Client: The target is an ORF6C domain-containing protein from Bacillaceae.

Target sequence: MSMMLSKGEQTRLRIGVSRRVFQFTKDKKEAARLFENLFHDIKEHFGVTSYKEVDRRYLLSAIRFIENWVPKKAS

Starting binder: NLFFSGKKLSEEELVEEILIAATLGPKAHKLLKENPDVLKKAVKKIMELRETKSLEEVGQAVVDILHENGVEENEEERNFFSFLMFVIEVSLQ

Folding the sequences together gives this model.
């Protein structure tokens, strides 16, 4: 099993997701869609079933992935 | 509808914005609508800590209040917990 993220580390990833999504929209419904997409892409990229299961050793990699993420079909 | 004017959110604005964010999490929405004291506790915590603490610290403190009241971040609540971080971040400005 991977090393689990602490609650603070999970919060740091959650903050990163929020910041990135709101760079693309201020609309609540669009933000909800982008949250779903970004969390999905995190899970696919890191091979996990939840972002909370990303190995602690990859925390900075996950942060960079989020910071460089773009939504598909961004205008 | 959050506006970035460089102005901190008032208590009333935080209550409203957190309730709006909570519509993305059905358990959180039910909790906060049915228990306004919990919502007020969370808002007062944000207002108290935002003067001296980081976004991570304020965010975690609010998450802890939700956990104490039976709302954890699972897939159904995840969007609320993410939106909440944005509301808190705006409140720090």
């Amino acid at each position: 099993m991977s090393m689990m993220l602490s609650k603070g580390e999970q919060t740091r990833l959650r903050i990163g997701v929020s910041r990135r999504v709101f760079q693309f929209t201020k609309d609540k419904k669009e933000a909800a869609r982008l949250f779903e997409n970004l969390f999905h892409d995190i899970k696919e990229h890191f091979g996990v079933t939840s972002y909370k299961e990303v190995d602690r050793r990859y925390l900075l990699s996950a942060i960079r992935f989020i910071e460089n993420w773009v939504p598909k079909k961004a205008s | 509808n959050l506006f970035f004017s460089g102005k901190k959110l008032s208590e009333e604005e935080l209550v409203e914005e957190i309730l709006i964010a909570a519509t993305l999490g059905p358990k959180a929405h039910k909790l906060l609508k049915e228990n306004p004291d919990v919502l007020k506790k969370a808002v007062k915590k944000i207002m108290e800590l935002r003067e001296t603490k980081s976004l991570e610290e304020v965010g975690q403190a609010v998450v802890d209040i939700l956990h104490e009241n039976g709302v954890e971040e699972n897939e159904e609540e995840r969007n609320f917990f993410s939106f909440l971080m944005f509301v808190i971040e705006v409140s720090l400005q």

Consultant: The structures and binding effects, however plausible, are computed rather than measured.

Client: Could Met85→Trp give the binder a tighter hold on the target?

Consultant: No, the predicted hold is looser. Met85, in binder helix 5, lies against the target's Arg14 and Ile15. With tryptophan, no reliable bound arrangement emerges, perhaps because the bulky rings cannot fit where a flexible chain does.

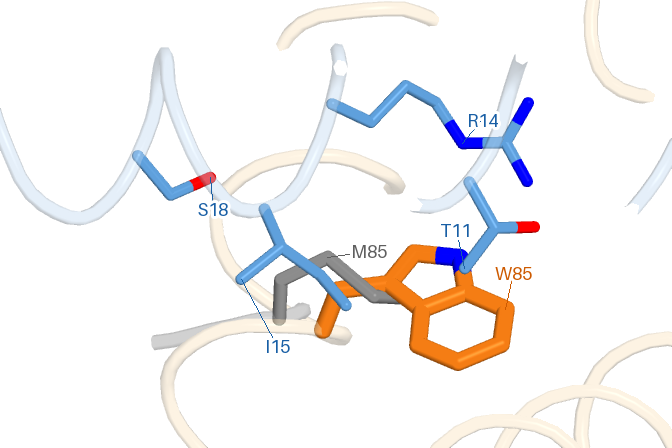
Met85→Trp, with the old side chain gray, the new one orange, and target Thr11, Arg14, Ile15 and Ser18 blue. Each close-up shows one of several predicted models, with close polar atoms joined by dashes; some don't hold up in repeat predictions, and the text doesn't count them.

Client: Would you expect Phe81→Asp to loosen the hold?

Consultant: Yes, it is predicted to loosen greatly. Phe81, also in helix 5, rests on the target's Arg14. Aspartate could in principle pair with arginine, yet this variant cannot be placed with confidence, suggesting that the ring's broad surface matters more than an opposite charge.

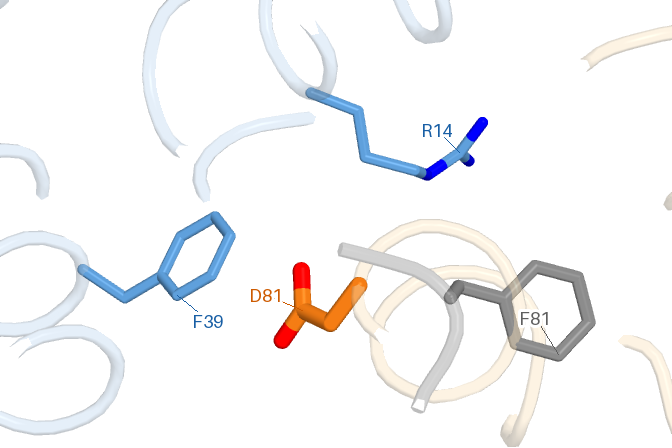
Phe81→Asp, laid onto the earlier design's pose, near target Arg14 and Phe39.

Client: Say what Leu24→Gln does to the interaction.

Consultant: It tightens the modelled interaction and is carried forward. Leucine in helix 1 contacts the target's Lys28 and Ala32, whereas glutamine only grazes Ala32. Binder Phe83 meanwhile gains contact with target Ala31 and Ala32, so the benefit may be indirect.

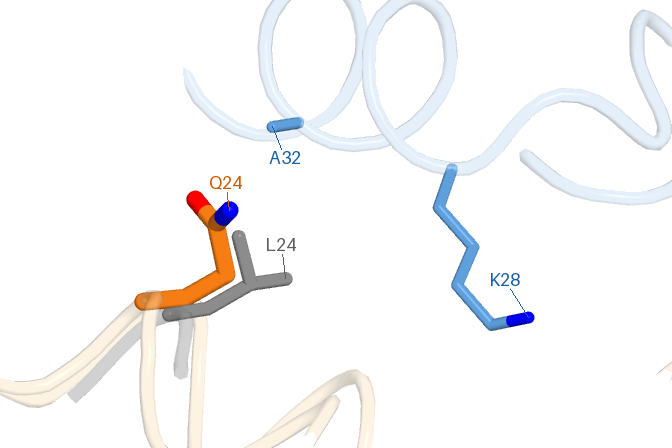
Leu24→Gln beside target Lys28 and Ala32.

Client: Does the Ser82→Thr variant lose affinity?

Consultant: No, it gains a great deal of predicted affinity and becomes the best design so far. Serine in helix 5 touches target Phe35 and makes a backbone hydrogen bond to target Ser18. Threonine instead nestles against the target's Val17, Ser18, Phe35 and Phe39. Its extra methyl group probably fills a largely hydrophobic hollow.

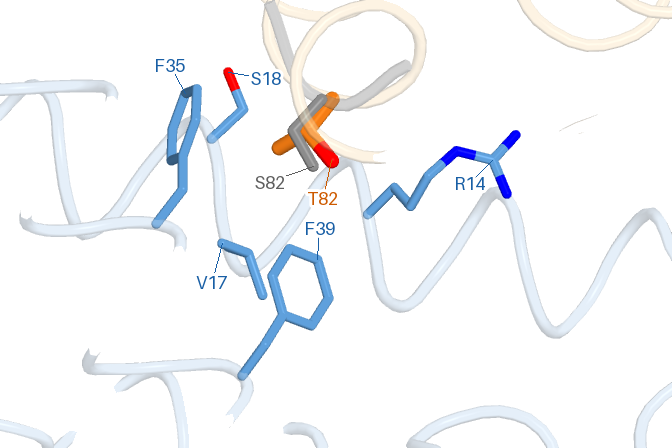
Ser82→Thr among target Arg14, Val17, Ser18, Phe35 and Phe39.

Client: If Glu73→Asp were adopted, would it be worth keeping?

Consultant: No, predicted binding declines sharply. This loop glutamate forms salt bridges with the target's Arg14 and Lys52 and a hydrogen bond to its Tyr51. Aspartate keeps much of that but loses the Lys52 bridge and the packing against Tyr51. Being one carbon shorter, it apparently lacks the reach.

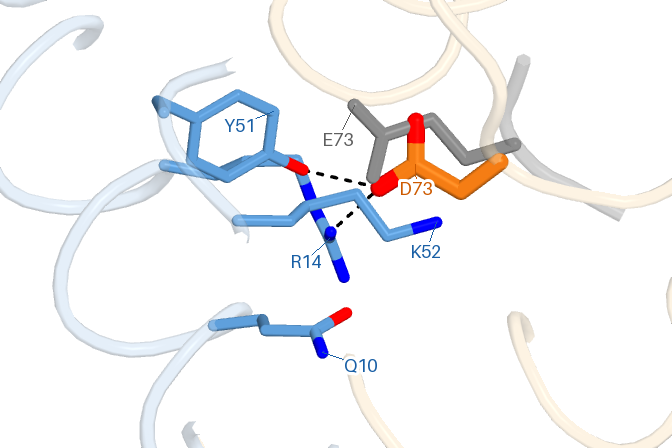
Glu73→Asp with target Gln10, Arg14, Tyr51 and Lys52.

Client: Does Asn79→Tyr bring stronger binding than the best design so far?

Consultant: No, computed binding weakens greatly. Asn79 in helix 5 touches target Phe35 and hydrogen-bonds to target Glu36. The tyrosine variant has no dependable placement, possibly because the ring is too large for this spot.

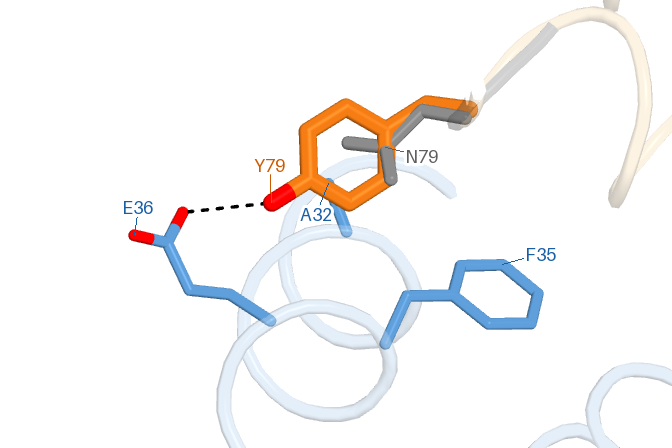
Asn79→Tyr near target Ala32, Phe35 and Glu36.

Client: Could Glu73→Ser give a tighter hold?

Consultant: No, a far looser hold is predicted, and the bound structure becomes uncertain. Serine has neither the charge nor the length that glutamate uses to bridge the target's Arg14 and Lys52, which likely explains the loss.

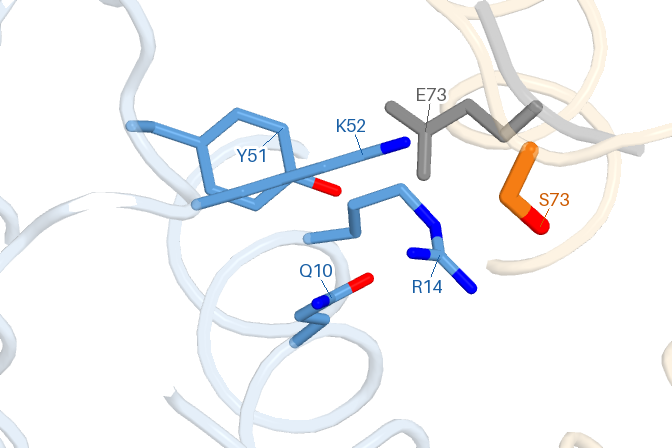
Glu73→Ser, laid onto the earlier design's pose, with target Gln10, Arg14, Tyr51 and Lys52.

Client: Would you expect Leu55→Phe to loosen the hold?

Consultant: Yes, the modelled hold loosens a lot. Leu55 in helix 4 sits against target Ile15. Phenylalanine keeps that contact and reaches target Arg19, while binder Glu73 stops packing against target Arg14. The larger ring may shift how the binder sits.

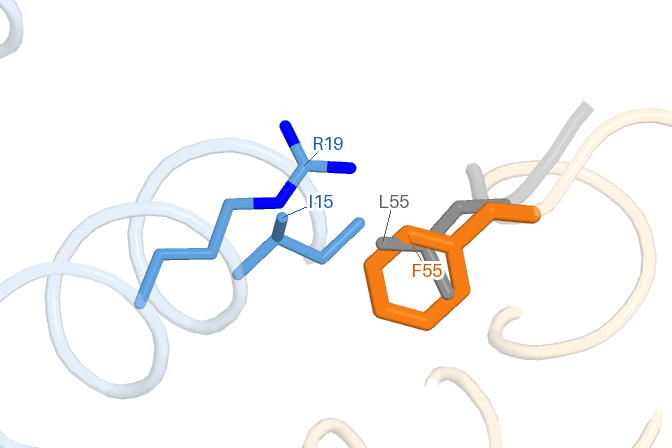
Leu55→Phe beside target Ile15 and Arg19.

Client: What does Glu56→Asn do to the interaction?

Consultant: Nothing notable in the prediction, so glutamate stays. Glu56 in helix 4 leans on target Arg12. Asparagine instead touches target Ile15 and hydrogen-bonds to the backbone of target Gly8, while binder Asp64 gains a salt bridge to target Lys7. The exchange seems roughly even.

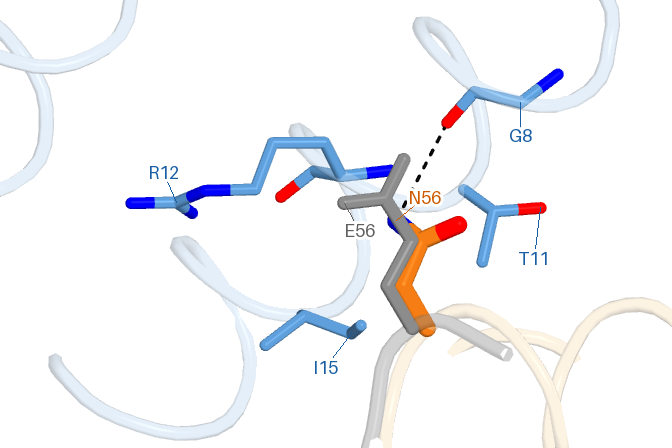
Glu56→Asn near target Gly8, Thr11, Arg12 and Ile15.

Client: Does the Leu55→Tyr variant lose affinity?

Consultant: Yes, much predicted affinity is lost. Like phenylalanine, tyrosine adds target Arg19 to leucine's contact with target Ile15. The contacts alone do not explain the drop, but both results suggest that an aromatic ring fits poorly here.

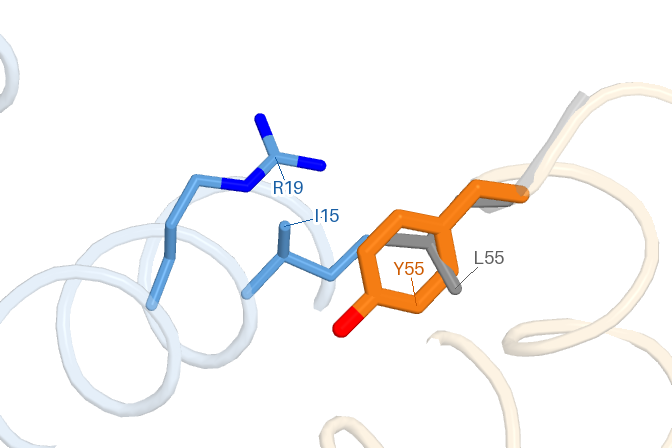
Leu55→Tyr beside target Ile15 and Arg19.

Client: Would Glu56→Ser be worth keeping?

Consultant: No, predicted binding declines. Where glutamate rests on target Arg12, serine only brushes the target's Thr11, Arg12 and Ile15. Binder Arg78 also loses its salt bridge to target Glu36. Since neutral asparagine is tolerated, short reach is a likelier cause than lost charge.

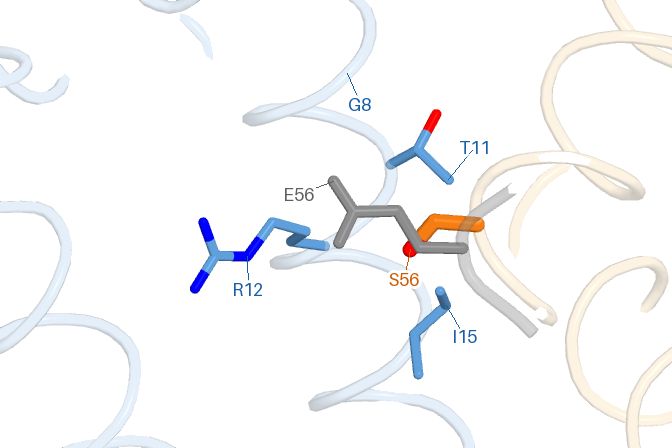
Glu56→Ser near target Gly8, Thr11, Arg12 and Ile15.

Client: Does the step Glu17→Asp bring stronger binding?

Consultant: No, computed binding is much weaker. Neither residue at this helix 1 position makes lasting contact with the target. Packing is lost between binder Ile20 and target Lys28, and between binder Glu73 and target Arg14, but that does not clearly explain so large an effect.

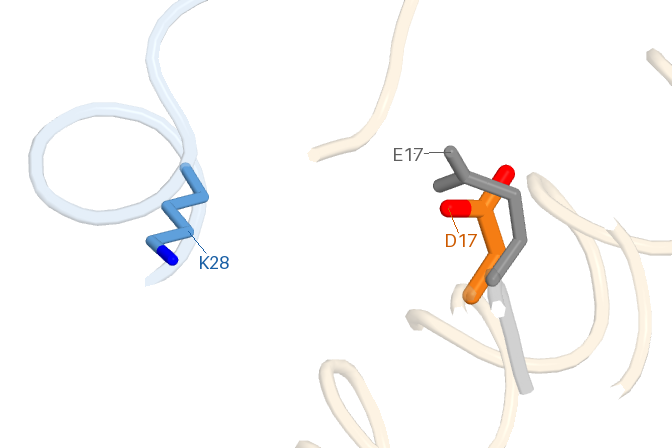
Glu17→Asp with target Lys28.

Client: Could Phe83→Tyr give a tighter hold?

Consultant: Yes, a tighter hold is predicted, and it joins Gln24 and Thr82 in the best design so far. At this helix 5 position, either ring lies against the target's Phe22, Lys28 and Phe35. The new contacts arise elsewhere: binder Gln24 meets target Ala32 and hydrogen-bonds to the backbone of target Lys28, and binder Phe81 gains a backbone hydrogen bond to target Arg14. The hydroxyl may subtly reseat the binder, although the same Ile20 and Glu73 packing is lost as in the previous step.

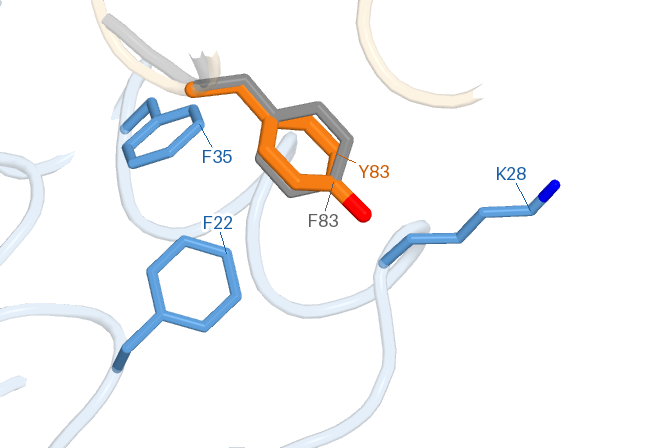
Phe83→Tyr among target Phe22, Lys28 and Phe35.

Client: Would you expect Phe86→Leu to loosen the hold?

Consultant: Yes, the predicted hold is far looser. Both side chains touch target Phe22 from helix 5, but with leucine the contacts just gained by binder Gln24 and Phe81 disappear, while others form at the target's Lys7 and Lys28. A flat ring may suit Phe22 better than a branched chain.

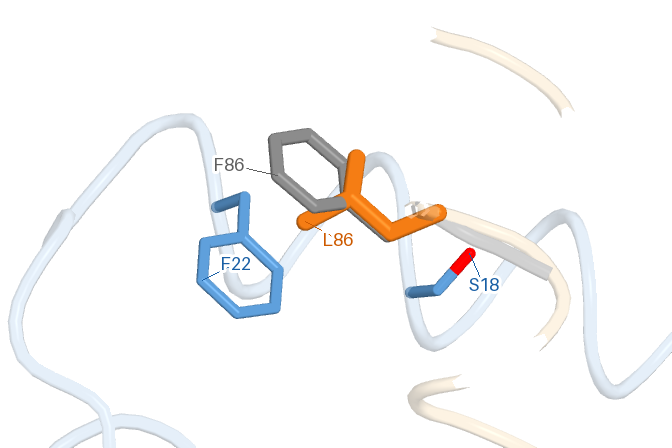
Phe86→Leu beside target Ser18 and Phe22.

Client: Say what His67→Glu does to the interaction.

Consultant: The modelled interaction holds steady, so histidine stays. His67 in helix 4 scarcely reaches target Lys7, whereas glutamate forms a salt bridge with it. That pairing may only just repay the cost of drawing both charges away from water.

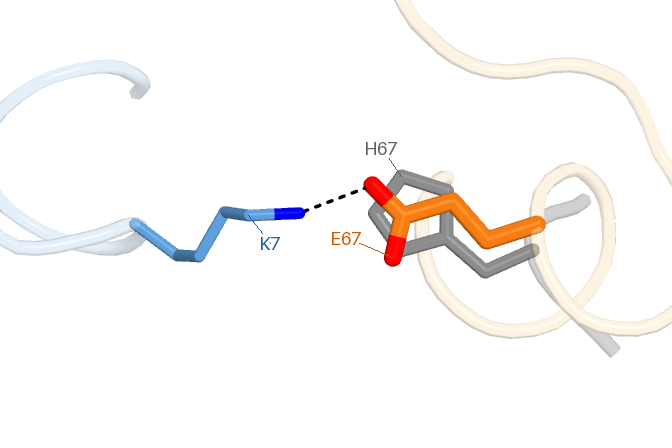
His67→Glu beside target Lys7.

Client: Does the Phe86→His variant lose affinity?

Consultant: No, predicted affinity is preserved, though the substitution is not carried forward. Histidine keeps the contact with target Phe22 and adds a backbone hydrogen bond to target Ser18. Set beside leucine's result, this supports a preference for a flat aromatic ring.

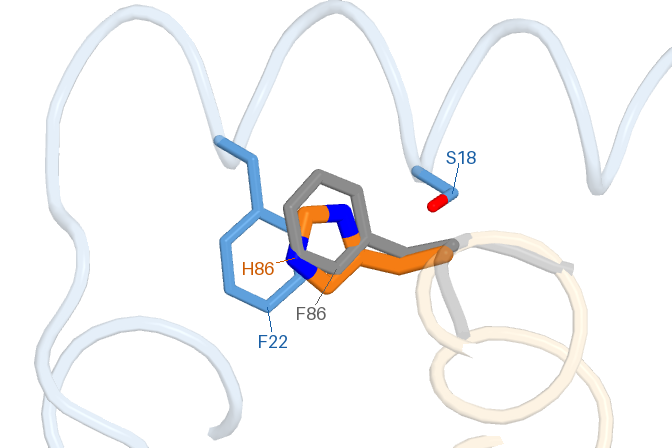
Phe86→His beside target Ser18 and Phe22.

Client: Would Gln24→Leu be worth keeping?

Consultant: Not especially; predicted binding barely changes, so glutamine stays. Leucine keeps the contact with target Ala32 and packs against target Lys28 in place of the hydrogen bond, while binder Ile20 and Thr23 gain hydrogen bonds to that lysine. Glutamine's earlier advantage seems to depend on the surrounding sequence, which now includes Thr82 and Tyr83.

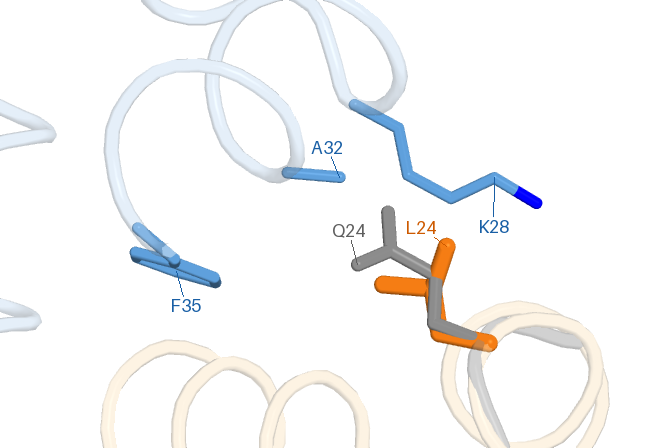
Gln24→Leu near target Lys28, Ala32 and Phe35.

Client: Which design ranks best overall?

Consultant: The one combining Leu24→Gln, Ser82→Thr and Phe83→Tyr. It is predicted to bind far better than the start, and its interface is modelled with confidence.

Final binder: NLFFSGKKLSEEELVEEILIAATQGPKAHKLLKENPDVLKKAVKKIMELRETKSLEEVGQAVVDILHENGVEENEEERNFFTYLMFVIEVSLQ

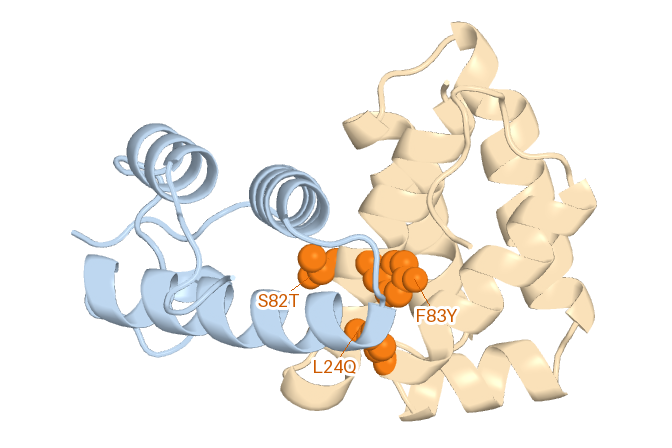
The whole final complex, target pale blue and binder pale orange, with side chains that differ from the start as orange spheres.

Client: What does this target want from a binder?

Consultant: The predictions favor an interface built around binder helix 5. Threonine at 82, the largest gain, fits among target Val17, Ser18, Phe35 and Phe39. Tyrosine at 83 and phenylalanine or histidine at 86 present rings to target Phe22, while binder Phe81 and Met85 cover the target's Arg14 and Ile15.

Outside that helix, they favor glutamate at 73, long enough to bridge target Arg14 and Lys52, and leucine at 55 against target Ile15. There is more freedom elsewhere in the binder: glutamate or asparagine at 56, histidine or glutamate at 67, and, in the final sequence, glutamine or leucine at 24.

They disfavor large rings at 55, 79 and 85, shorter side chains at 17 and 73, serine at 56, aspartate at 81 and leucine at 86. Overall, they favor small additions that fit the target's surface, since an extra contact alone does not ensure better predicted binding.